Reworking an antibody against a MoaF-related domain protein

The target is a MoaF-related domain-containing protein from Pseudomonadota, and the binder is an antibody Fv with a heavy and a light chain, each numbered sequentially from its first residue.

Target sequence: MSNKDFPGLGLRYLADYGEFAFHVDFSADGRTLRWADAKAVDFDAAATTETYSATQIRPGVFWVTWKEADGITVSHAEDFENEKIYAAITIPDQDFITVTGRWIKLN

Starting antibody, heavy then light: VH: EVKLVESGGGLVQPGGSLRLACATSGFQFVYKGFSWVRQPPGKALEWLGFIKAVLRGETTEYSASVKGRFTISRDNSQSSLYLQMNTLRAEDSATYYCARKLSLKTNFLAYWGQGTLVTVSA VL: DIVMTQSPSSLAVSAGEKVTMNCKSSQSLFSSKDQKNALAWYQQKPGQSPKLLIYWASTRASGVPDRFTGSGSGTDFALTISSVQAEDLAVYYCKQSYNGNTFGGGTKLEIK

The two are predicted to dock like this:
Amino acid sequence: MSNKDFPGLGLRYLADYGEFAFHVDFSADGRTLRWADAKAVDFDAAATTETYSATQIRPGVFWVTWKEADGITVSHAEDFENEKIYAAITIPDQDFITVTGRWIKLN
Amino acid sequence: EVKLVESGGGLVQPGGSLRLACATSGFQFVYKGFSWVRQPPGKALEWLGFIKAVLRGETTEYSASVKGRFTISRDNSQSSLYLQMNTLRAEDSATYYCARKLSLKTNFLAYWGQGTLVTVSA
Amino acid sequence: DIVMTQSPSSLAVSAGEKVTMNCKSSQSLFSSKDQKNALAWYQQKPGQSPKLLIYWASTRASGVPDRFTGSGSGTDFALTISSVQAEDLAVYYCKQSYNGNTFGGGTKLEIK
Repeated sequence: MSNKDFPGLGLRYLADYGEFAFHVDFSADGRTLRWADAKAVDFDAAATTETYSATQIRPGVFWVTWKEADGITVSHAEDFENEKIYAAITIPDQDFITVTGRWIKLN
Repeated sequence: EVKLVESGGGLVQPGGSLRLACATSGFQFVYKGFSWVRQPPGKALEWLGFIKAVLRGETTEYSASVKGRFTISRDNSQSSLYLQMNTLRAEDSATYYCARKLSLKTNFLAYWGQGTLVTVSA
Repeated sequence: DIVMTQSPSSLAVSAGEKVTMNCKSSQSLFSSKDQKNALAWYQQKPGQSPKLLIYWASTRASGVPDRFTGSGSGTDFALTISSVQAEDLAVYYCKQSYNGNTFGGGTKLEIK
């Protein structure tokens, strides 16, 4: 499925896991996202750019995945309908992190 | 290339305060934990404390020698960490290093800065 | 607190010789959770910052020559350099991270 059908295009979301949170900003063209700590004063200065893939699981729910420069992998289930996010983050040879939270549109 | 650069060292009077900074680059700061380590001139290395990665809650631990006087913090937007040193004593005179942990759950220190010198004297 | 004792405090050898330096802890560093010893070795060359050589007692860090070998378990650990090179002039520190974090006093290696 093309990222062009993705409801997040051109929008910024809050992934709020409680003890930590990130802003996620999806490019309008569907190719990239940028993310940074939600506490960042200057998002553009703090953000990291990633190329992502989005697959519709069902209406309003998307499986979003990407690989980062250090071999870190991120798998999101982004529920736009119920404003929920489920994340699995693998840091090679170190950690596997599973976390859930709120998925809130910011603009 | 992974880089850590300490700054803010200098001469300070006993009882004074000083804030050290560690600017980092070449890796994704939010996934990494860090320690501060010091070395008095001609003496052994001494671990001071660590701060965990964002994904581990950014919690801190301190050695008994500095607990209550020193505070480690991080600014993820600037990829920087800090050591706030209060109630300084002559025995705090040392070169201060920041170091990046190898992994989220261990305290093996894989990358080090060049150090910044702190001298505490009247 | 765990006390770390390194021996000898200094030694001098000729290039090409084999050296072994020791690190002893006041308590076992064996982690039952990790099934490994929480012990690392650091090299600090004159005027330079420390560099991680060995972690988990015997695992070489990236880019460390294979002439450096860490060994031992429990309370007794060793760093061996199989054929010393001129650039190995340094102070070598062990550090435990089993309970708290404690460096040893260091072993100064000089090349004749």

Everything below is computed, structures and outcomes alike: a model's score for the interface, not a laboratory assay, decides whether a design counts as better or worse.

Trial 1 made two changes to the heavy chain, F27Q in CDR-H1 and L55G in CDR-H2. In the event of this pair, affinity for the target would probably decrease, and by a wide margin, so the parent (the best design so far) stayed as it was. In the parent, heavy L55 packed against target F20, F22, I89 and I97, while heavy F27 only grazed target D70. The model could not place the variant with confidence, so there are no new contacts to read. A likely reason is that glycine has no side chain to offer that greasy patch, though F27Q may have contributed.

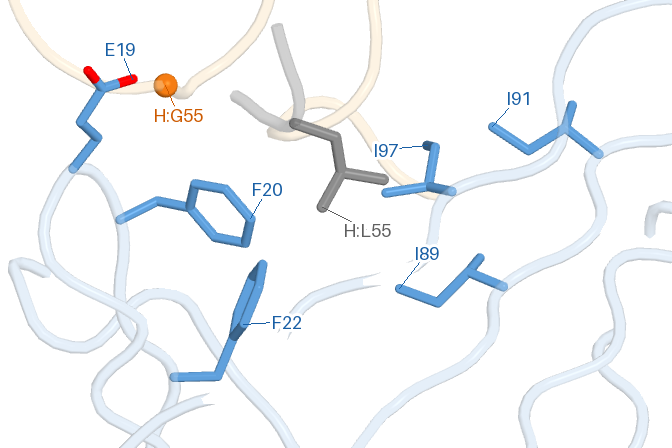
Heavy L55G laid onto the earlier design's pose, with the old side chain in gray, the new one in orange and target residues, including F20, F22, I89 and I97, in blue. Throughout, dashed lines are the polar contacts of just the one model drawn; the text follows the consensus of the predictions, so the two can differ.

Trial 2 combined heavy F27L in CDR-H1, V54P in CDR-H2 and L102I in CDR-H3. Here's what the three were predicted to do to this binder: lower its affinity, by a large amount. None was carried forward. Heavy V54 had packed on target F20 and F22, and the backbone of heavy L102 had hydrogen-bonded to target Q94. No reliable placement came back for the variant. Proline restricts the backbone, which may have disturbed the CDR-H2 loop, but the trial cannot separate the three changes.

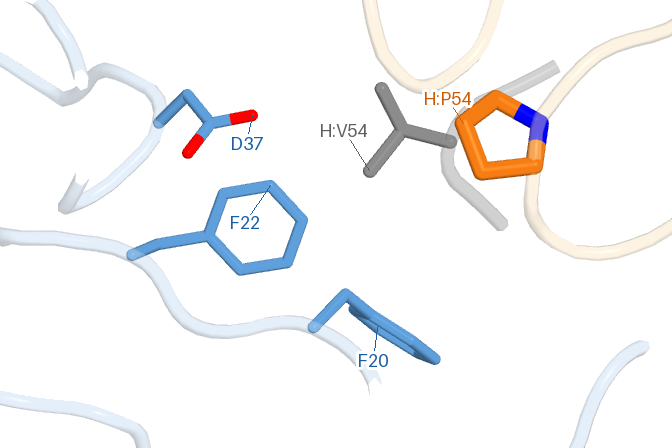
Heavy V54P, with target F20, F22 and D37.

Trial 3 brought together heavy K32T in CDR-H1, L55A in CDR-H2 and K105I in CDR-H3. Under these changes, the interface with the target was predicted to become much weaker, and the parent was kept. Heavy K32 and K105 had made only slight contact, with target Q94 and D95 respectively. Heavy L55 had the larger role, packed among target F20, F22, I89 and I97. The variant's pose was too uncertain to interpret. Alanine is much smaller than leucine, so it probably filled that hydrophobic patch poorly.

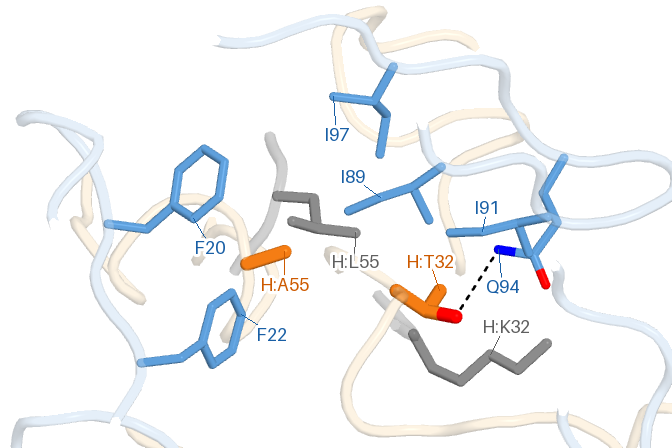
Heavy L55A and K32T, with target F20, F22, I89, I91, Q94 and I97.

Trial 4 tested heavy Q28K in CDR-H1, V54E in CDR-H2 and S103G in CDR-H3. In the event of all three, affinity would probably decrease, again by a wide margin, and the parent did not change. Heavy Q28 had hydrogen-bonded to target E68, heavy V54 had packed on target F20 and F22, and heavy S103 had packed on target Q94. The model gave no trustworthy pose for the replacements. One plausible cause is the negative charge of glutamate, which suits a pair of phenylalanines badly.

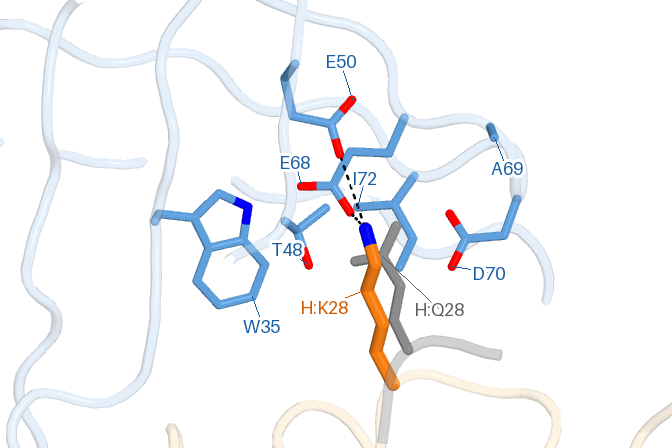
Heavy Q28K, with target W35, T48, E50, E68 and D70 among the residues drawn.

Trial 5 changed heavy Y31K in CDR-H1 and V54N in CDR-H2. Here's what the pair was predicted to do to this binder: lower its affinity, plainly though not drastically. The parent stood. Heavy Y31 had been a hub, packing on target W35, E68, I72 and I91 and hydrogen-bonding to E68, while heavy V54 covered target F20 and F22. The variant could not be positioned confidently. Lysine carries a charge opposite to that of E68, but it has no aromatic ring to lay against the tryptophan and isoleucines, which may explain the loss. Polar asparagine at 54 could also have hurt.

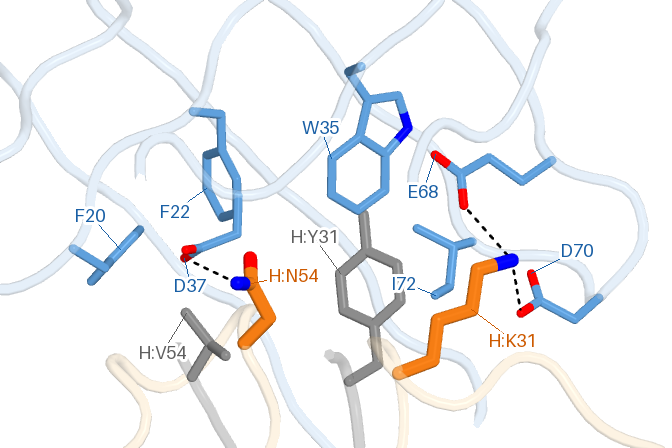
Heavy Y31K and V54N, with target F20, F22, W35, E68 and I72 among the residues drawn.

Trial 6 made three heavy changes, F27I and Q28R in CDR-H1 and V54T in CDR-H2. Under them, the interface was predicted to become neither clearly stronger nor clearly weaker, so the parent was retained. Heavy R28 exchanged the hydrogen bond to target E68 for a salt bridge with target E50. Heavy T54 still packed on target F20 but no longer on F22, and I27 made no lasting contact. Elsewhere, heavy R56 gained a salt bridge with target D95 while heavy E58 lost its own with target K39. These gains and losses may roughly cancel.

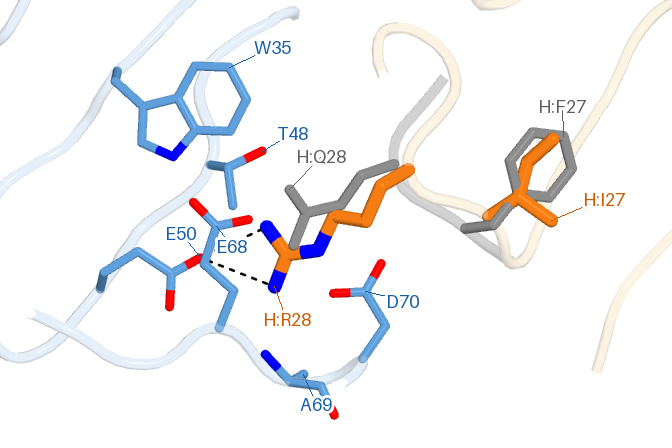
Heavy Q28R and F27I, with target W35, T48, E50, E68, A69 and D70.

Trial 7 paired heavy Q28R in CDR-H1 with K101L in CDR-H3. In the event of both, affinity for the target would probably increase, and the two changes were carried into the new parent. Heavy R28 now formed a salt bridge with target E50, hydrogen-bonded to T48, packed on D70 and I72, and made a backbone hydrogen bond to D70. Heavy position 101 had no steady contact before or after. Arginine's positive charge fits this acidic neighborhood, a likely part of the gain, but K101L was never tested alone.

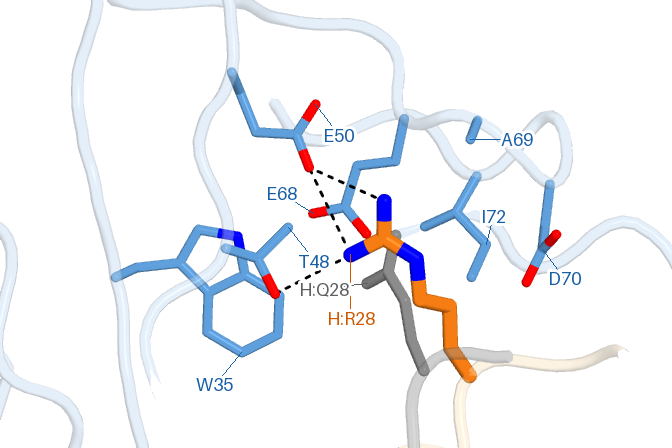
Heavy Q28R, with target T48, E50, E68, D70 and I72 among the residues drawn.

Trial 8 altered heavy F29M and K32G in CDR-H1 and R56M in CDR-H2. Here's what the trio was predicted to do to this binder: raise its affinity. All three joined the parent. Yet heavy positions 29 and 56 had no steady target contact before or after, and K32 gave up only a slight touch on target I91. Heavy R28 also lost its backbone hydrogen bond to target D70 and its packing on I72, and heavy L55 lost its packing on I89. The contacts do not explain this improvement.

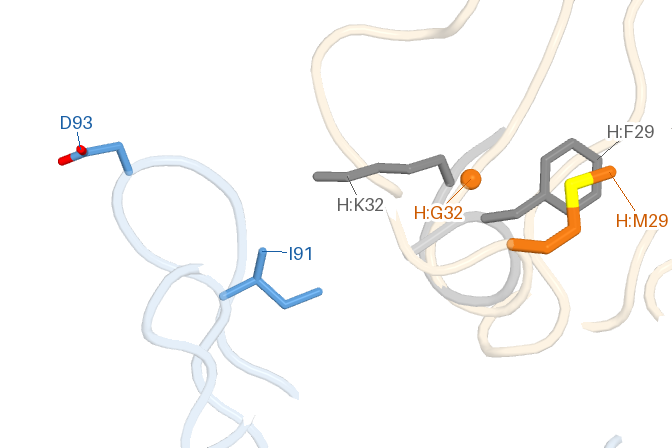
Heavy K32G and F29M, with target I91 and D93.

Trial 9 introduced heavy R100N and L102A, both in CDR-H3. Under this pair, the interface was predicted to become weaker, and the parent held. Heavy L102's backbone hydrogen bond to target Q94 disappeared, leaving a slight touch, and heavy R100 lost its own light contact with Q94. Heavy Y31 also stopped packing on target W35. The lost contacts fit the result, though they cannot be assigned to one change.

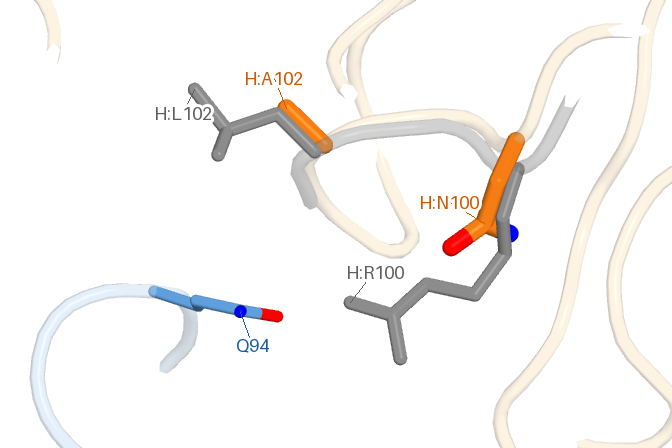
Heavy L102A and R100N, with target Q94.

Trial 10 combined heavy F27L and Y31R in CDR-H1 with L55V in CDR-H2. In the event of all three, affinity would probably decrease by a wide margin, and the parent was kept. Heavy Y31 still packed on target W35, E68, I72 and I91 and hydrogen-bonded to E68, while L55 now packed on F22. No dependable pose emerged for the variant. As with lysine, arginine brings a positive charge but no aromatic ring, a probable handicap among these hydrophobic residues.

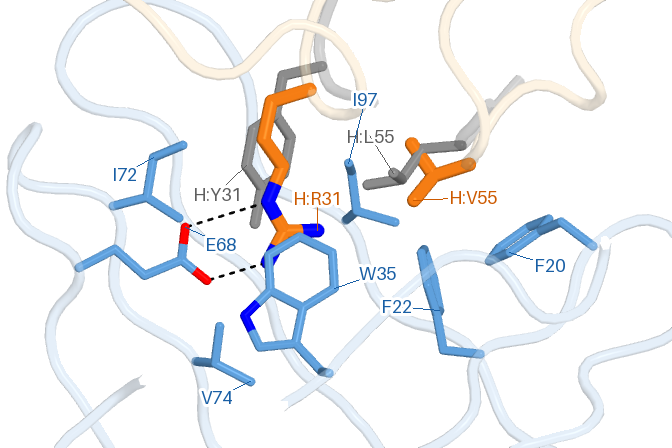
Heavy Y31R and L55V, with target F20, F22, W35, E68, I72 and I97 among the residues drawn.

Trial 11 tried heavy R28K in CDR-H1 with K105R and N107L in CDR-H3. Here's what they were predicted to do to this binder: leave its affinity about the same. The parent was not replaced. Heavy K28 kept the salt bridges that R28 had made with target E50 and E68, losing only some packing on E68. Heavy R105 touched target D95 and F96 lightly, as K105 had, and position 107 stayed out of contact. Positive charge was preserved at both 28 and 105, which probably accounts for the small effect.

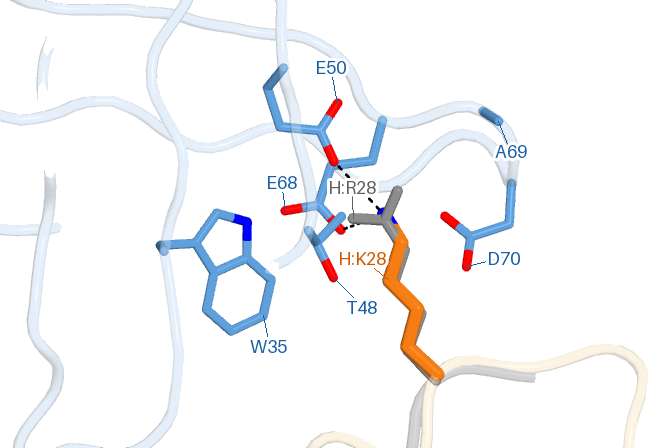
Heavy R28K, with target W35, T48, E50, E68, A69 and D70.

Trial 12 joined heavy R28F in CDR-H1 to L102Y and K105N in CDR-H3. Under this set, the interface was predicted to become far weaker, and nothing was carried forward. The parent's heavy R28 had bridged target E50 and E68, and the backbone of heavy L102 had hydrogen-bonded to target Q94. The variant's pose was not reliable enough to compare. Phenylalanine cannot form salt bridges with those two acids, a likely but unisolated cost.

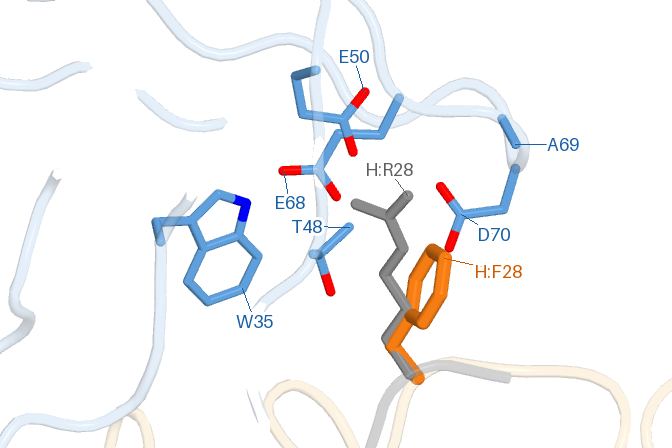
Heavy R28F, with target W35, T48, E50, E68, A69 and D70.

Trial 13 changed heavy R28Q in CDR-H1 and E58Y in CDR-H2. In the event of both, affinity for the target would probably increase, and both entered the new parent. Heavy Q28 gave up the salt bridges but hydrogen-bonded to target E68 and made a backbone hydrogen bond to D70. Heavy E58 had bridged target K39 while sitting near the like-charged D37; Y58 instead packed on and hydrogen-bonded to D37. Heavy L55 regained packing on target I89. Removing the clash of negative charges probably helped, although the two changes were not separated.

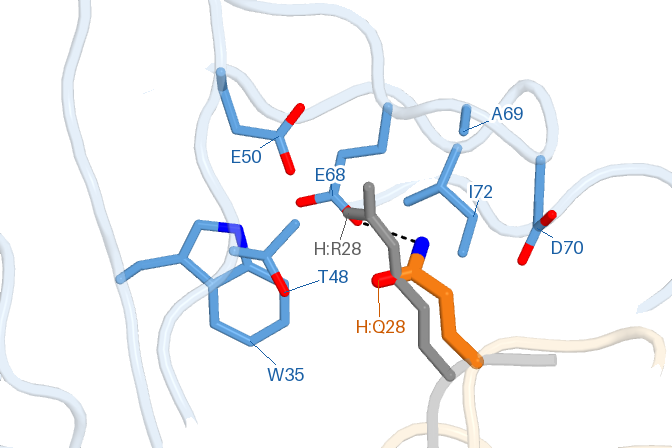
Heavy R28Q, with target T48, E50, E68, D70 and I72 among the residues drawn.

Trial 14 paired heavy Q28H in CDR-H1 with L104V in CDR-H3. Here's what the two were predicted to do to this binder: lower its affinity by a large amount. The parent remained. Heavy H28 moved to target W35 and T48, packing on both and hydrogen-bonding to T48, but lost its bonds to E68 and D70. Heavy V104 kept its backbone hydrogen bond to target D95 and lost the packing on I91 and I97. Valine's smaller side chain probably covers less of that hydrophobic surface, even though heavy L55 gained contact with I97.

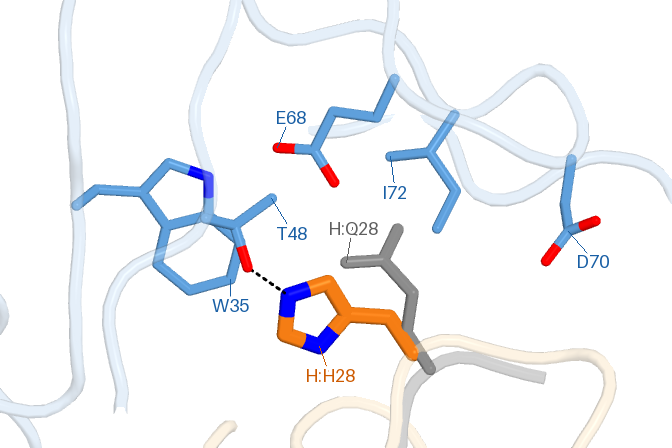
Heavy Q28H, with target W35, T48, E68, D70 and I72.

The overall best is the design from trial 13, predicted to be far better than the start. It carries heavy M29, G32, M56, Y58 and L101, with position 28 back to its original glutamine.

Final antibody, heavy then light: VH: EVKLVESGGGLVQPGGSLRLACATSGFQMVYGGFSWVRQPPGKALEWLGFIKAVLMGYTTEYSASVKGRFTISRDNSQSSLYLQMNTLRAEDSATYYCARLLSLKTNFLAYWGQGTLVTVSA VL: DIVMTQSPSSLAVSAGEKVTMNCKSSQSLFSSKDQKNALAWYQQKPGQSPKLLIYWASTRASGVPDRFTGSGSGTDFALTISSVQAEDLAVYYCKQSYNGNTFGGGTKLEIK

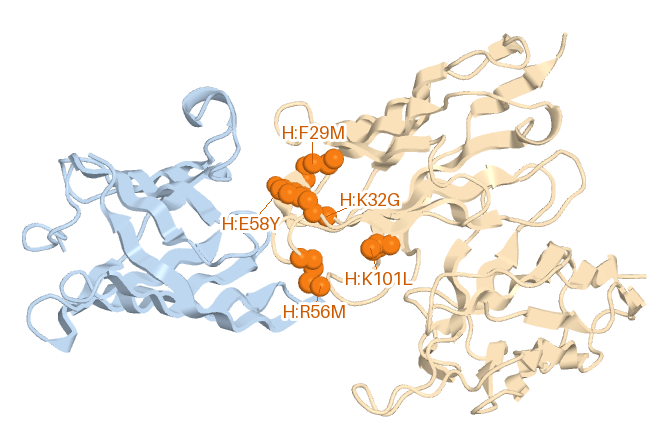
The whole final complex, with the target in pale blue, the binder in pale orange and the side chains that differ from the start as orange spheres.

What the predictions favor is a hydrophobic core ringed by polar contacts, all on the heavy chain. Position 55 wants leucine for target F20, F22 and I89; glycine, alanine and valine all appeared in much weaker designs. Position 54 wants a small, uncharged side chain for the same phenylalanines: valine served best, threonine was tolerated, and proline, glutamate and asparagine came with losses. Position 31 wants tyrosine, which offers both an aromatic ring and a hydrogen bond to E68; lysine and arginine fared badly. Leucine at 104 should stay, to cover I91 and I97.

Position 28 faces acidic E50, E68 and D70. Glutamine and arginine both appeared in improved designs and lysine could hold level with arginine, while phenylalanine and histidine appeared only in much weaker ones. At 58, near D37, neutral tyrosine looks preferable to glutamate. Replacing L102 never helped, whether with isoleucine, alanine or tyrosine.

Almost all of this comes from changes made together, so each preference is a lead rather than a proof, and the gains involving positions 29, 32, 56 and 101 have no clear explanation in the contacts. Whether any of these antibodies really binds remains unknown.